What Each Mutation Does to a Nanobody Against a Ferritin-like Protein

The target is a ferritin-like domain-containing protein from Bacteria.

Target sequence: MPAVTPKPVKTSDEAEDMLRFDLENEKETIRNYRRRIKQADELNEFALGEDLREILRDEQDHLNALATALGIDTPDPGIAD

Starting nanobody, with residues numbered straight along the chain: QVKLQESGGGLVQPGESLTLSCAVSVRDSPPEGTGWYRQAPGKQREMVASITLLGRTKYLDSVKGRFTVSRDNTKNTVKLQMNSLKPEDTAIYYCNAILIVGNELVSYWGQGTQVTVSS

Modelled complex:
Amino acid sequence: MPAVTPKPVKTSDEAEDMLRFDLENEKETIRNYRRRIKQADELNEFALGEDLREILRDEQDHLNALATALGIDTPDPGIAD
Amino acid sequence: QVKLQESGGGLVQPGESLTLSCAVSVRDSPPEGTGWYRQAPGKQREMVASITLLGRTKYLDSVKGRFTVSRDNTKNTVKLQMNSLKPEDTAIYYCNAILIVGNELVSYWGQGTQVTVSS
Repeated sequence: MPAVTPKPVKTSDEAEDMLRFDLENEKETIRNYRRRIKQADELNEFALGEDLREILRDEQDHLNALATALGIDTPDPGIAD
Repeated sequence: QVKLQESGGGLVQPGESLTLSCAVSVRDSPPEGTGWYRQAPGKQREMVASITLLGRTKYLDSVKGRFTVSRDNTKNTVKLQMNSLKPEDTAIYYCNAILIVGNELVSYWGQGTQVTVSS
């Protein structure tokens, strides 16, 4: 017999929890790009650094959109250690 | 294990052309950055041309207009077309690749290929 486990039911609380999960993932993504940009600069890989900065800008826009959807100020992700 | 294999070096006359090729053996994702460096006897290694995964390029000023870097991301190969070669282009040419390993950027180098332009 196939599994009888009920499918998850999404509520407004579950939708908010998904947005908060996405927000935390986006913060970590931004921290990683910030670290990689620093490394590219240390390697004098300036073309690569420009690419990483372009990607970071897009990721920052996504973080802003998630924060707006949650009704909060955009958090500062920092740099991942 | 990442391996870079250069080919295409040799001895040429001034004004002739050569194409260098580099095969980059990677396990998962293509390199974020690739390029060519060169080192002549008694000199420091210098960047000649670089090309990123997104297609952004940089060139050493003295080779602009003569050299063209390209990459094929599906085959993970990097090529350097060298036209109008001059004796001062004589050097060992090294392929370079930069990959994300874990959360870090890591730089890898080939063994080099000799280019000699006779005087």

Every structure and every binding outcome here is computed, drawn from how a structure prediction model judged the interface, and none of it has been measured.

Start with Glu32Tyr, a mutation in CDR1, the first of the nanobody's three binding loops. In the starting design, which is the first current lead, Glu32 only just reaches the target's Leu48. Is swapping it for Tyr beneficial, detrimental or neutral? Detrimental, by prediction, and by a wide margin. The model can't settle on a confident placement for this variant, so there are no new contacts to read. Tyr is bulkier than Glu and carries no charge, and one or both changes may upset the fit. The starting design remains the current lead.

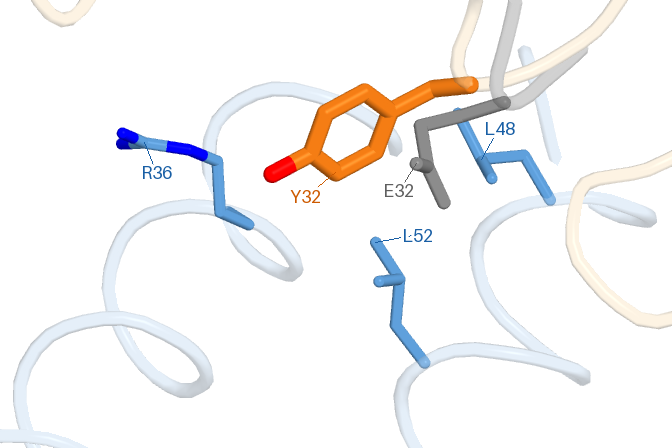
Close-up of Glu32Tyr, with the old side chain in gray, the new one in orange and the target's Arg36, Leu48 and Leu52 in blue. Dashes in these pictures mark polar contacts in a single prediction; the description keeps to bonds found in a majority of the models.

Next is Lys58Asn, at the edge of CDR2, the second loop. Lys58 lies against the target's Ala47. Does losing it make this a weaker binder of the target? No, the prediction is a stronger one. Asn58 makes only light contact with the target's Phe46 and Ala47, while Asn103, elsewhere on the binder, picks up a hydrogen bond to the target's Asn32. A likely reason is that a long, charged Lys gains little from a small nonpolar Ala, so a neutral side chain costs less there. Asn58 is carried forward in the new current lead.

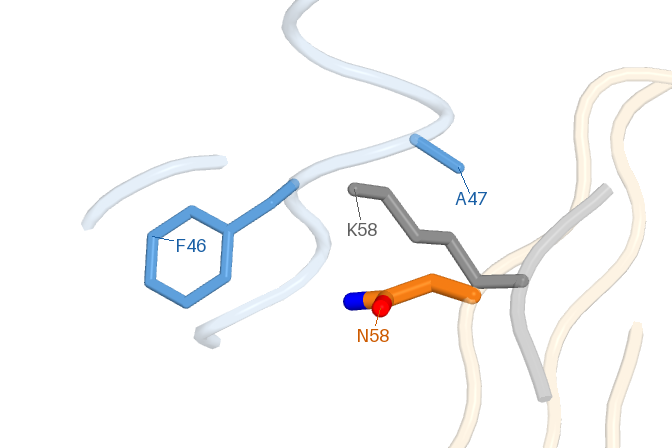
Close-up of Lys58Asn beside the target's Phe46 and Ala47.

Thr52Val is a subtle swap in CDR2, trading a hydroxyl for a methyl at nearly the same size. Thr52 touches the target's Ala47, Leu48 and Asp51, and hydrogen-bonds to Asp51. Does the mutation cost us anything in predicted binding? Yes, some binding is lost. Val52 still touches Ala47 and Leu48 but drops Asp51. Nearby, the binder's Leu53 gains contacts with the target's Asp51 and Ile55, yet Asn103 loses its contacts with Asn32 and Arg36. The simplest inference is that Val has no hydroxyl with which to replace the bond to Asp51. The current lead keeps Thr52.

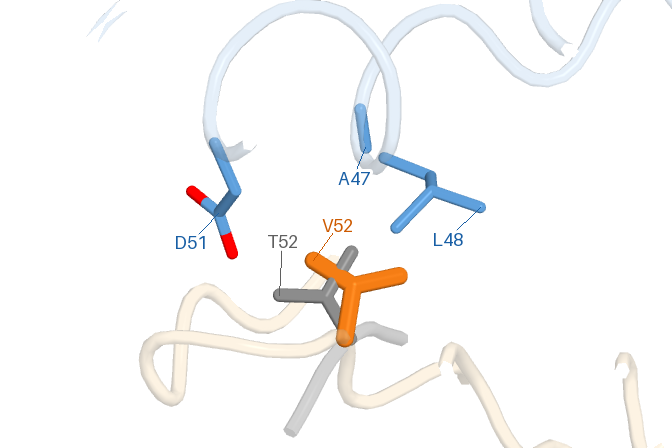
Close-up of Thr52Val with the target's Ala47, Leu48 and Asp51.

Glu32Tyr can also be tried with Asn58 in place. Glu32 still only grazes the target's Leu48. Would this variant bind the target weaker than the current lead, or stronger? Weaker, most likely, according to the model. This time the pose is readable: Tyr32 sits against the target's Leu48 and Leu52, which looks like a gain. Around it, though, Tyr37 loses its hydrogen bond to the target's Glu45, Thr52 loses its contact with Asp51, and Arg56 comes away from Ala47. The bulk of Tyr may be shifting its neighbors, so that local contact is bought at their expense. Glu32 stays.

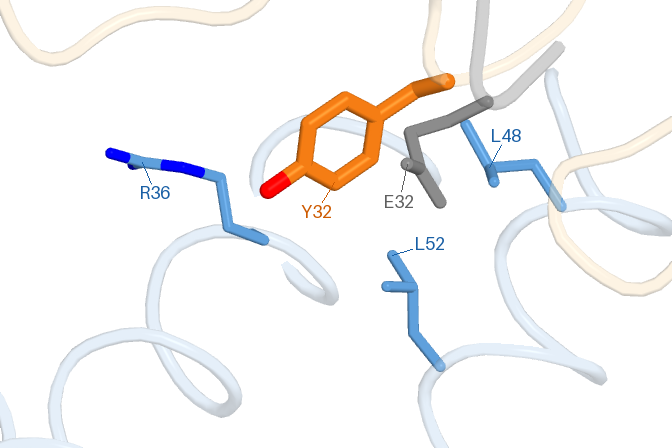
Close-up of Glu32Tyr in the Asn58 background, with the target's Arg36, Leu48 and Leu52.

Glu104Leu moves to CDR3, the third loop. Glu104 forms a salt bridge with the target's Arg35 and a hydrogen bond to its Gln39, and Leu can make neither. Beneficial, detrimental or neutral? Beneficial, the model predicts. Leu104 rests against the same two residues, Arg35 and Gln39, through nonpolar contact alone. Perhaps the Glu paid too much to shed its water for the salt bridge to repay, while Leu has no such cost. The contacts alone don't prove it. The new current lead carries Asn58 and Leu104.

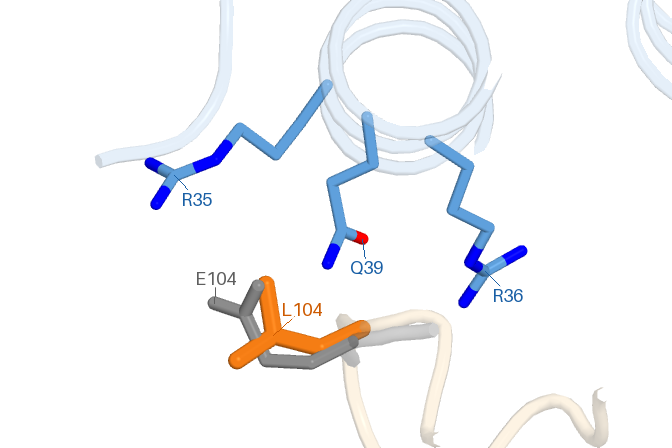
Close-up of Glu104Leu with the target's Arg35, Arg36 and Gln39.

One residue earlier in CDR3, Asn103Gln lengthens a side chain but keeps its amide. Asn103 touches and hydrogen-bonds to the target's Asn32, and its backbone hydrogen-bonds to Arg36. Does the longer side chain make a weaker binder? No, predicted binding is essentially unchanged. Gln103 gives up the hydrogen bond to Asn32 but still touches that residue, and the backbone bond to Arg36 survives. The contacts that remain may be enough to make up for the one that goes. With nothing gained, Asn103 stays in the current lead.

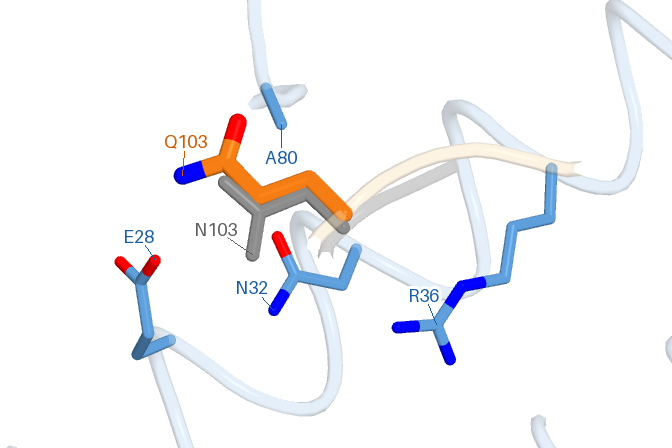
Close-up of Asn103Gln with the target's Glu28, Asn32, Arg36 and Ala80.

Leu54Arg puts a positive charge in CDR2, facing an acidic patch of the target. Leu54 lies against the target's Asp51. Does the mutation cost us anything in binding? No cost is predicted; binding holds at about the same level. Arg54 keeps the contact with Asp51, adds one with Ile55 and forms a salt bridge with the target's Glu54. That sounds like an improvement, but an Arg must also give up water to pair with an acid, which may cancel the benefit. Leu54 stays.

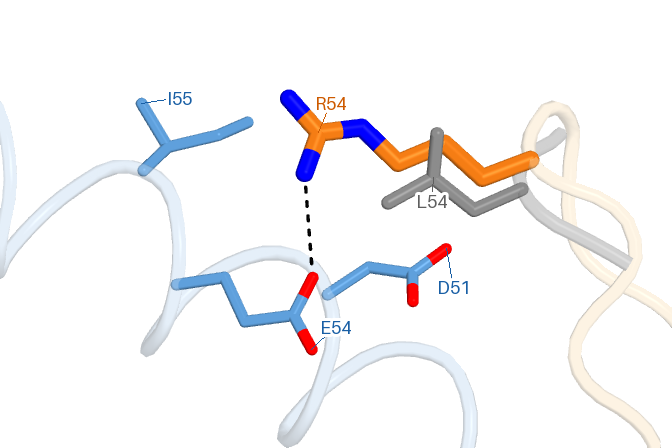
Close-up of Leu54Arg with the target's Asp51, Glu54 and Ile55.

Thr57Ile makes a CDR2 side chain more nonpolar. Thr57 has only a faint contact with the target's Ala47. Would the variant bind the target weaker than the current lead, or stronger? Probably neither; the two are predicted to be roughly equal. Ile57 has the same faint contact with Ala47 and no more. A side chain this far from the target has little to offer it, whatever its polarity. The current lead is unchanged.

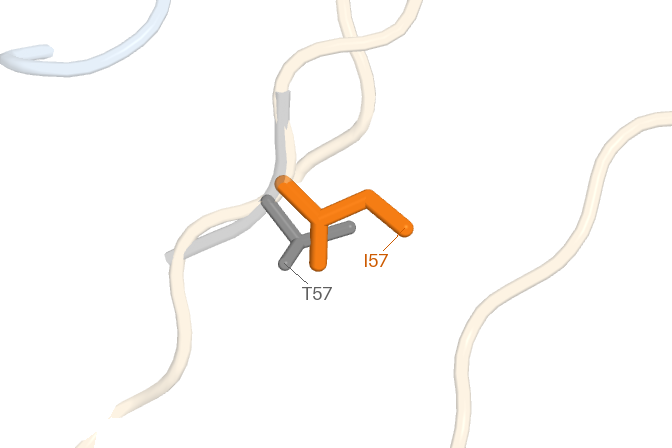
Close-up of Thr57Ile, where no target residue is close enough to be drawn.

Thr52Asn returns to the CDR2 position that touches the target's Ala47, Leu48 and Asp51 and hydrogen-bonds to Asp51. Unlike Val, Asn can still form hydrogen bonds, but it lacks the methyl group of Thr. Is it beneficial, detrimental or neutral? Detrimental, with a large predicted loss. The model finds no placement it trusts, so the new contacts can't be described. Set beside Val52, this suggests that the spot wants both halves of Thr, the small nonpolar part and the hydroxyl. Thr52 stays.

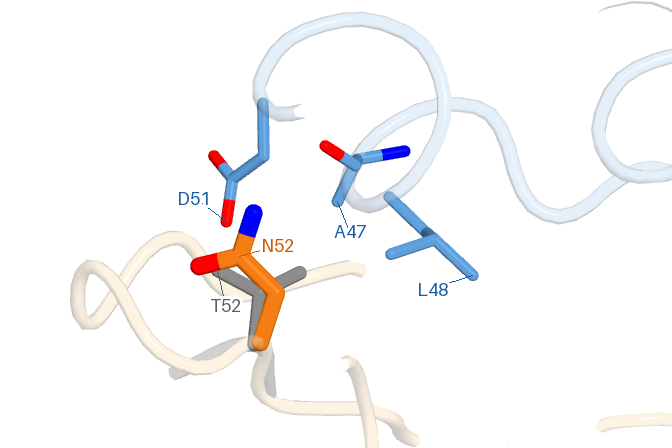
Close-up of Thr52Asn, with the variant laid onto the earlier design's pose, near the target's Ala47, Leu48 and Asp51.

Ile100Met exchanges one nonpolar CDR3 side chain for a longer, more flexible one. Ile100 lies against the target's Arg36. Does Met make this binder a weaker one? Yes, much weaker, by prediction. Met100 still touches Arg36, so the direct contact doesn't explain the drop. The changes are next door: Asn103 loses its backbone hydrogen bond to Arg36, and Leu104 loses its contact with Gln39. It may be that the flexible Met holds the loop less firmly than the stiffer, branched Ile. Ile100 stays.

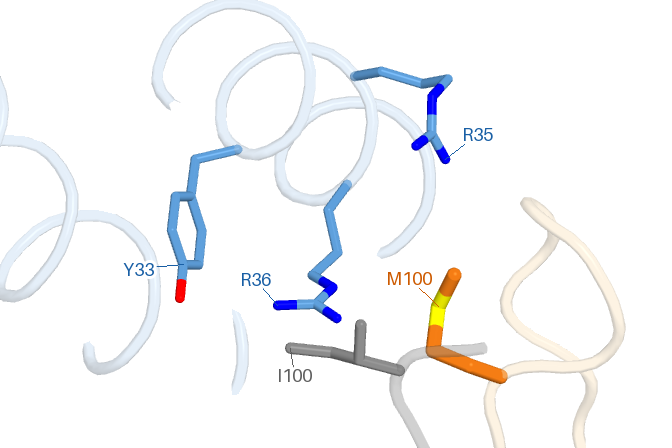
Close-up of Ile100Met with the target's Tyr33, Arg35 and Arg36.

Gly33Ile adds a large nonpolar side chain to CDR1 where there was none. Gly33 only just meets the target's Leu48. Does filling that space cost us anything in binding? Yes, a great deal of binding is predicted to be lost. Ile33 does press against Leu48, nonpolar on nonpolar. In exchange, Thr52 loses its own contact with Leu48, and Asn103 loses its contact and hydrogen bond with the target's Asn32. The added bulk probably crowds out contacts that were already working. Gly33 stays.

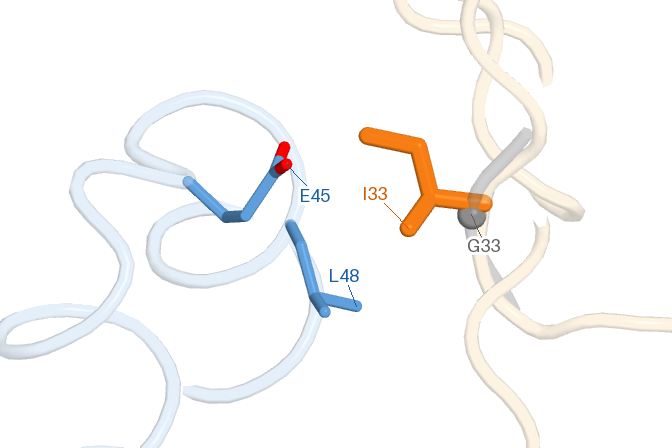
Close-up of Gly33Ile with the target's Glu45 and Leu48.

Leu105Tyr tests a well-connected CDR3 residue. Leu105 touches the target's Arg36, Gln39 and Ala40, and its backbone hydrogen-bonds to Gln39. Would the Tyr variant bind the target weaker than the current lead, or stronger? Weaker, most likely, and by a large predicted margin. No trustworthy pose emerges, so what Tyr105 would touch is unknown. A reasonable guess is that the larger, more polar ring doesn't fit where the compact Leu does. Leu105 stays.

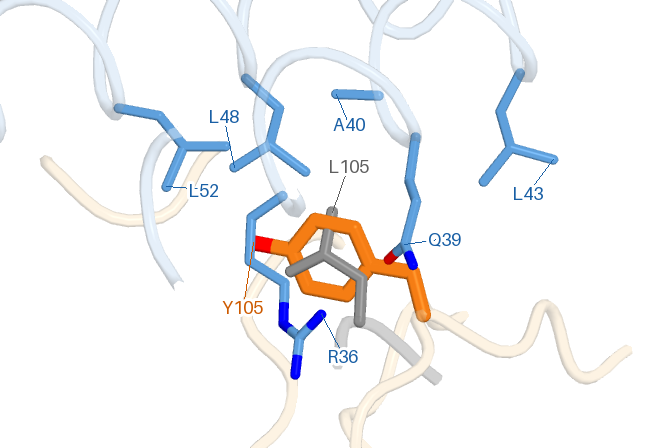
Close-up of Leu105Tyr with the target's Arg36, Gln39, Ala40, Leu43, Leu48 and Leu52.

Glu32Phe places a purely nonpolar ring in CDR1, where Glu32 grazes the target's Leu48. Beneficial, detrimental or neutral? Detrimental, the model predicts. Phe32 reaches the target's Leu52, a match of nonpolar surfaces that would normally be welcome. No other contact is seen to break, so the contacts don't explain the loss. Glu32 stays.

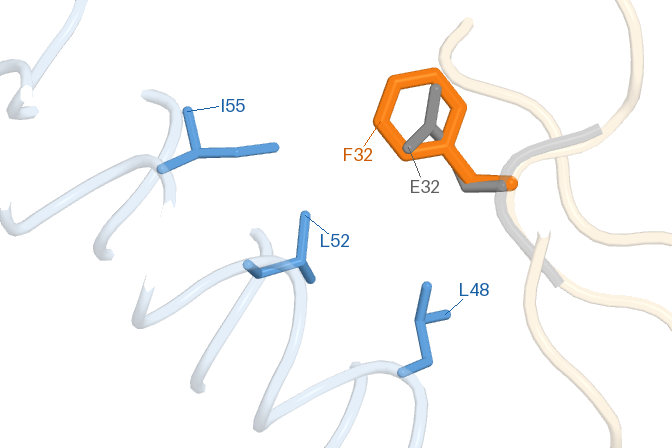
Close-up of Glu32Phe with the target's Leu48, Leu52 and Ile55.

Glu32Val tries a much smaller nonpolar side chain at the same place, again replacing a Glu that scarcely meets Leu48. Does it make a weaker binder of the target? Yes, weaker, by prediction. Val32 settles against Leu48, and Leu53 and Leu54 gain contacts with the target's Asp51 and Glu54. Against that, Thr52 loses its contact with Asp51, Arg56 loses Ala47, and Asn103 loses its hydrogen bond to Asn32. Since Val is smaller than Glu, bulk can't be the whole story at this position; losing the charge or polarity may matter too. Glu32 stays.

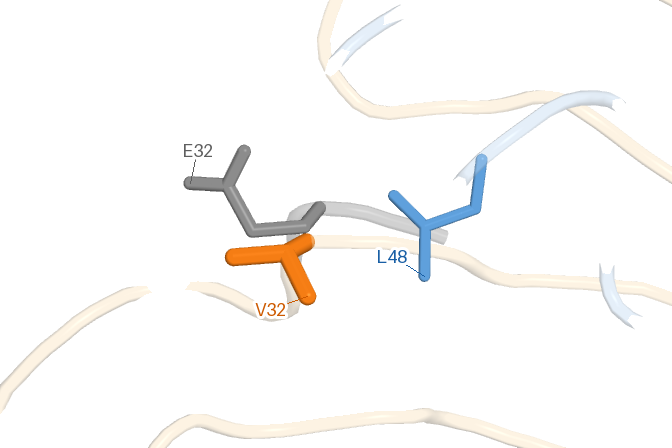
Close-up of Glu32Val with the target's Leu48.

Asn58Gln lengthens the CDR2 side chain introduced earlier while keeping its amide. Asn58 makes only light contact with the target's Asn44, Phe46 and Ala47. Does the mutation cost us anything in binding? No, it is predicted to gain binding. The Gln58 side chain hydrogen-bonds to the backbone of Asn44, Phe46 and Ala47 and also lies against Phe46. Ser50 gains a hydrogen bond to the target's Glu45, though Arg56 loses its contact with Ala47. The likely reason is reach: the same polar group on a longer stem can meet the target's backbone. The new current lead carries Gln58 and Leu104.

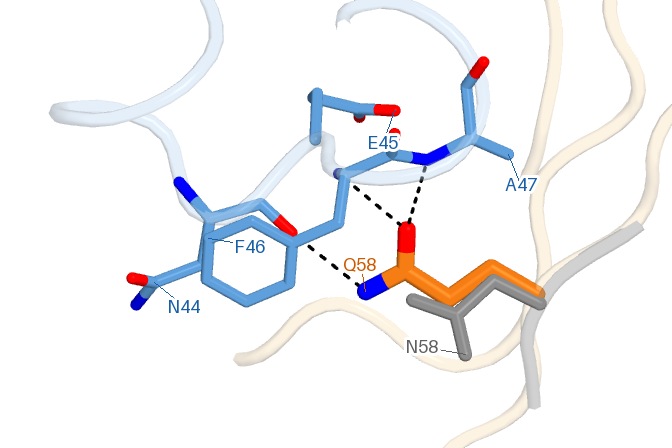
Close-up of Asn58Gln with the target's Asn44, Glu45, Phe46 and Ala47.

With Gln58 in place, Asn103Gln can be asked afresh. Asn103 touches and hydrogen-bonds to the target's Asn32, with a backbone bond to Arg36. Would the variant bind the target weaker than the current lead, or stronger? Probably neither; the model puts them roughly equal. Gln103 trades the hydrogen bond to Asn32 for new ones to the target's Glu28 and Arg35, and keeps both its contact with Asn32 and the backbone bond. One set of polar contacts seems to stand in for another. Asn103 stays.

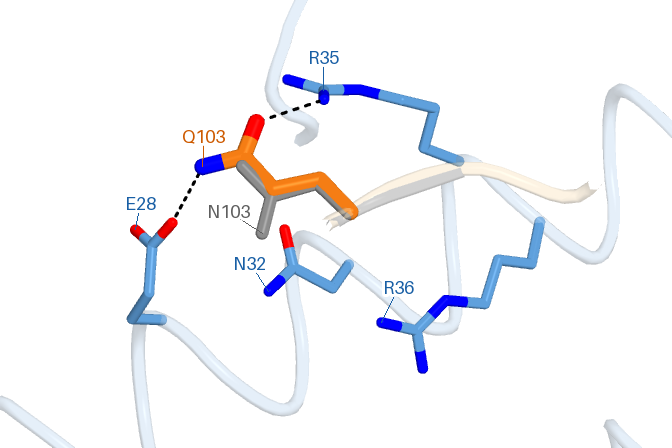
Close-up of Asn103Gln in the Gln58 background, with the target's Glu28, Asn32, Arg35 and Arg36.

Glu32Ile offers the CDR1 position a branched nonpolar side chain, in place of a Glu that just brushes Leu48. Beneficial, detrimental or neutral? Detrimental, by prediction. Ile32 does sit against Leu48, but Ser50 loses its hydrogen bond to Glu45, Thr52 loses its contact with Asp51, and Gln58 loses its bond to the backbone of Asn44. As with Val, the nonpolar contact seems not to make up for what is lost around it. Glu32 stays.

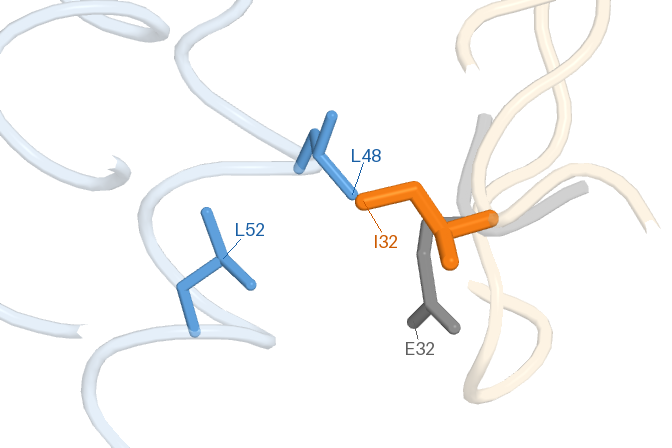
Close-up of Glu32Ile with the target's Leu48 and Leu52.

Leu54Arg can be asked again too, now alongside Gln58. Leu54 touches the target's Asp51 and hydrogen-bonds to it through its backbone. Does Arg make this a weaker binder? No, predicted binding is about the same. Arg54 keeps both links to Asp51 and adds a salt bridge with the target's Glu54. As before, the cost of stripping water from a charged side chain may offset the new pairing. Leu54 stays.

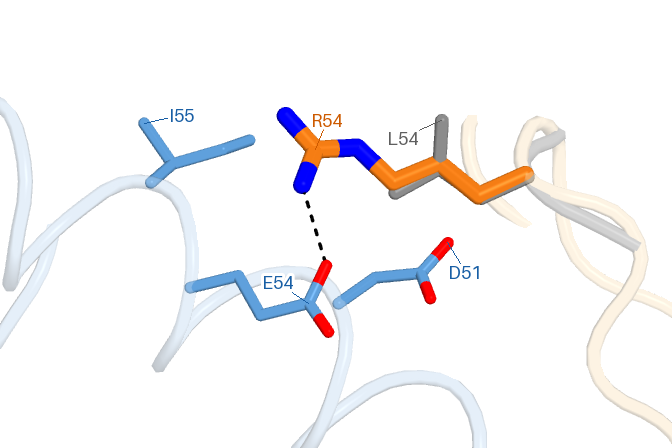
Close-up of Leu54Arg in the Gln58 background, with the target's Asp51, Glu54 and Ile55.

The best design overall is therefore the one carrying Lys58Gln/Glu104Leu relative to the start, with position 58 having passed through Asn on the way. It is predicted to bind far better than the starting nanobody.

Final sequence: QVKLQESGGGLVQPGESLTLSCAVSVRDSPPEGTGWYRQAPGKQREMVASITLLGRTQYLDSVKGRFTVSRDNTKNTVKLQMNSLKPEDTAIYYCNAILIVGNLLVSYWGQGTQVTVSS

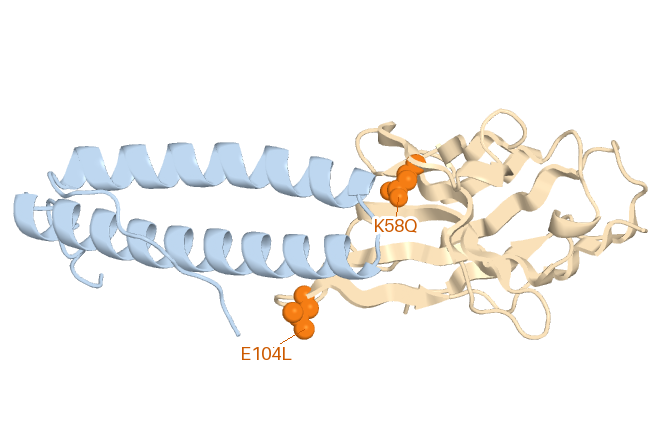
The whole final complex, with the target in pale blue, the binder in pale orange and the side chains that differ from the start as orange spheres.

So what does this target want from a binder? The modelled site is mostly helical, with a short loop at Asn44 and Glu45, and it mixes nonpolar patches with charged ones. At position 58, the predictions favor a neutral amide over Lys, and Gln over Asn, because Gln can reach the target's exposed backbone. At 52 they favor Thr, which is both small and able to hydrogen-bond; Val and Asn each keep only part of that, and both are predicted to do worse.

In CDR3, they favor nonpolar side chains of the right shape: Leu rather than Glu at 104 beside Arg35 and Gln39, Ile rather than Met at 100, and Leu rather than Tyr at 105. Position 103 accepts Asn or Gln equally, and 54 accepts Leu or Arg, so an extra salt bridge or hydrogen bond is no guarantee of a gain. Position 57 hardly matters for the one change tried.

The things to avoid are mostly in CDR1. Gly33 should stay small, to judge by Ile. At 32, Tyr, Phe, Val and Ile are all predicted to be worse than Glu, even though each can touch Leu48 or Leu52; why Glu suits the spot remains unclear. Arg56, which pairs with the target's Asp51 and Glu54, and Ile98, which lies against Glu45 and Leu48, also look important in the model, but neither was varied. The broad lesson is to judge a mutation by the whole interface, since a new contact in one place often comes with losses in another.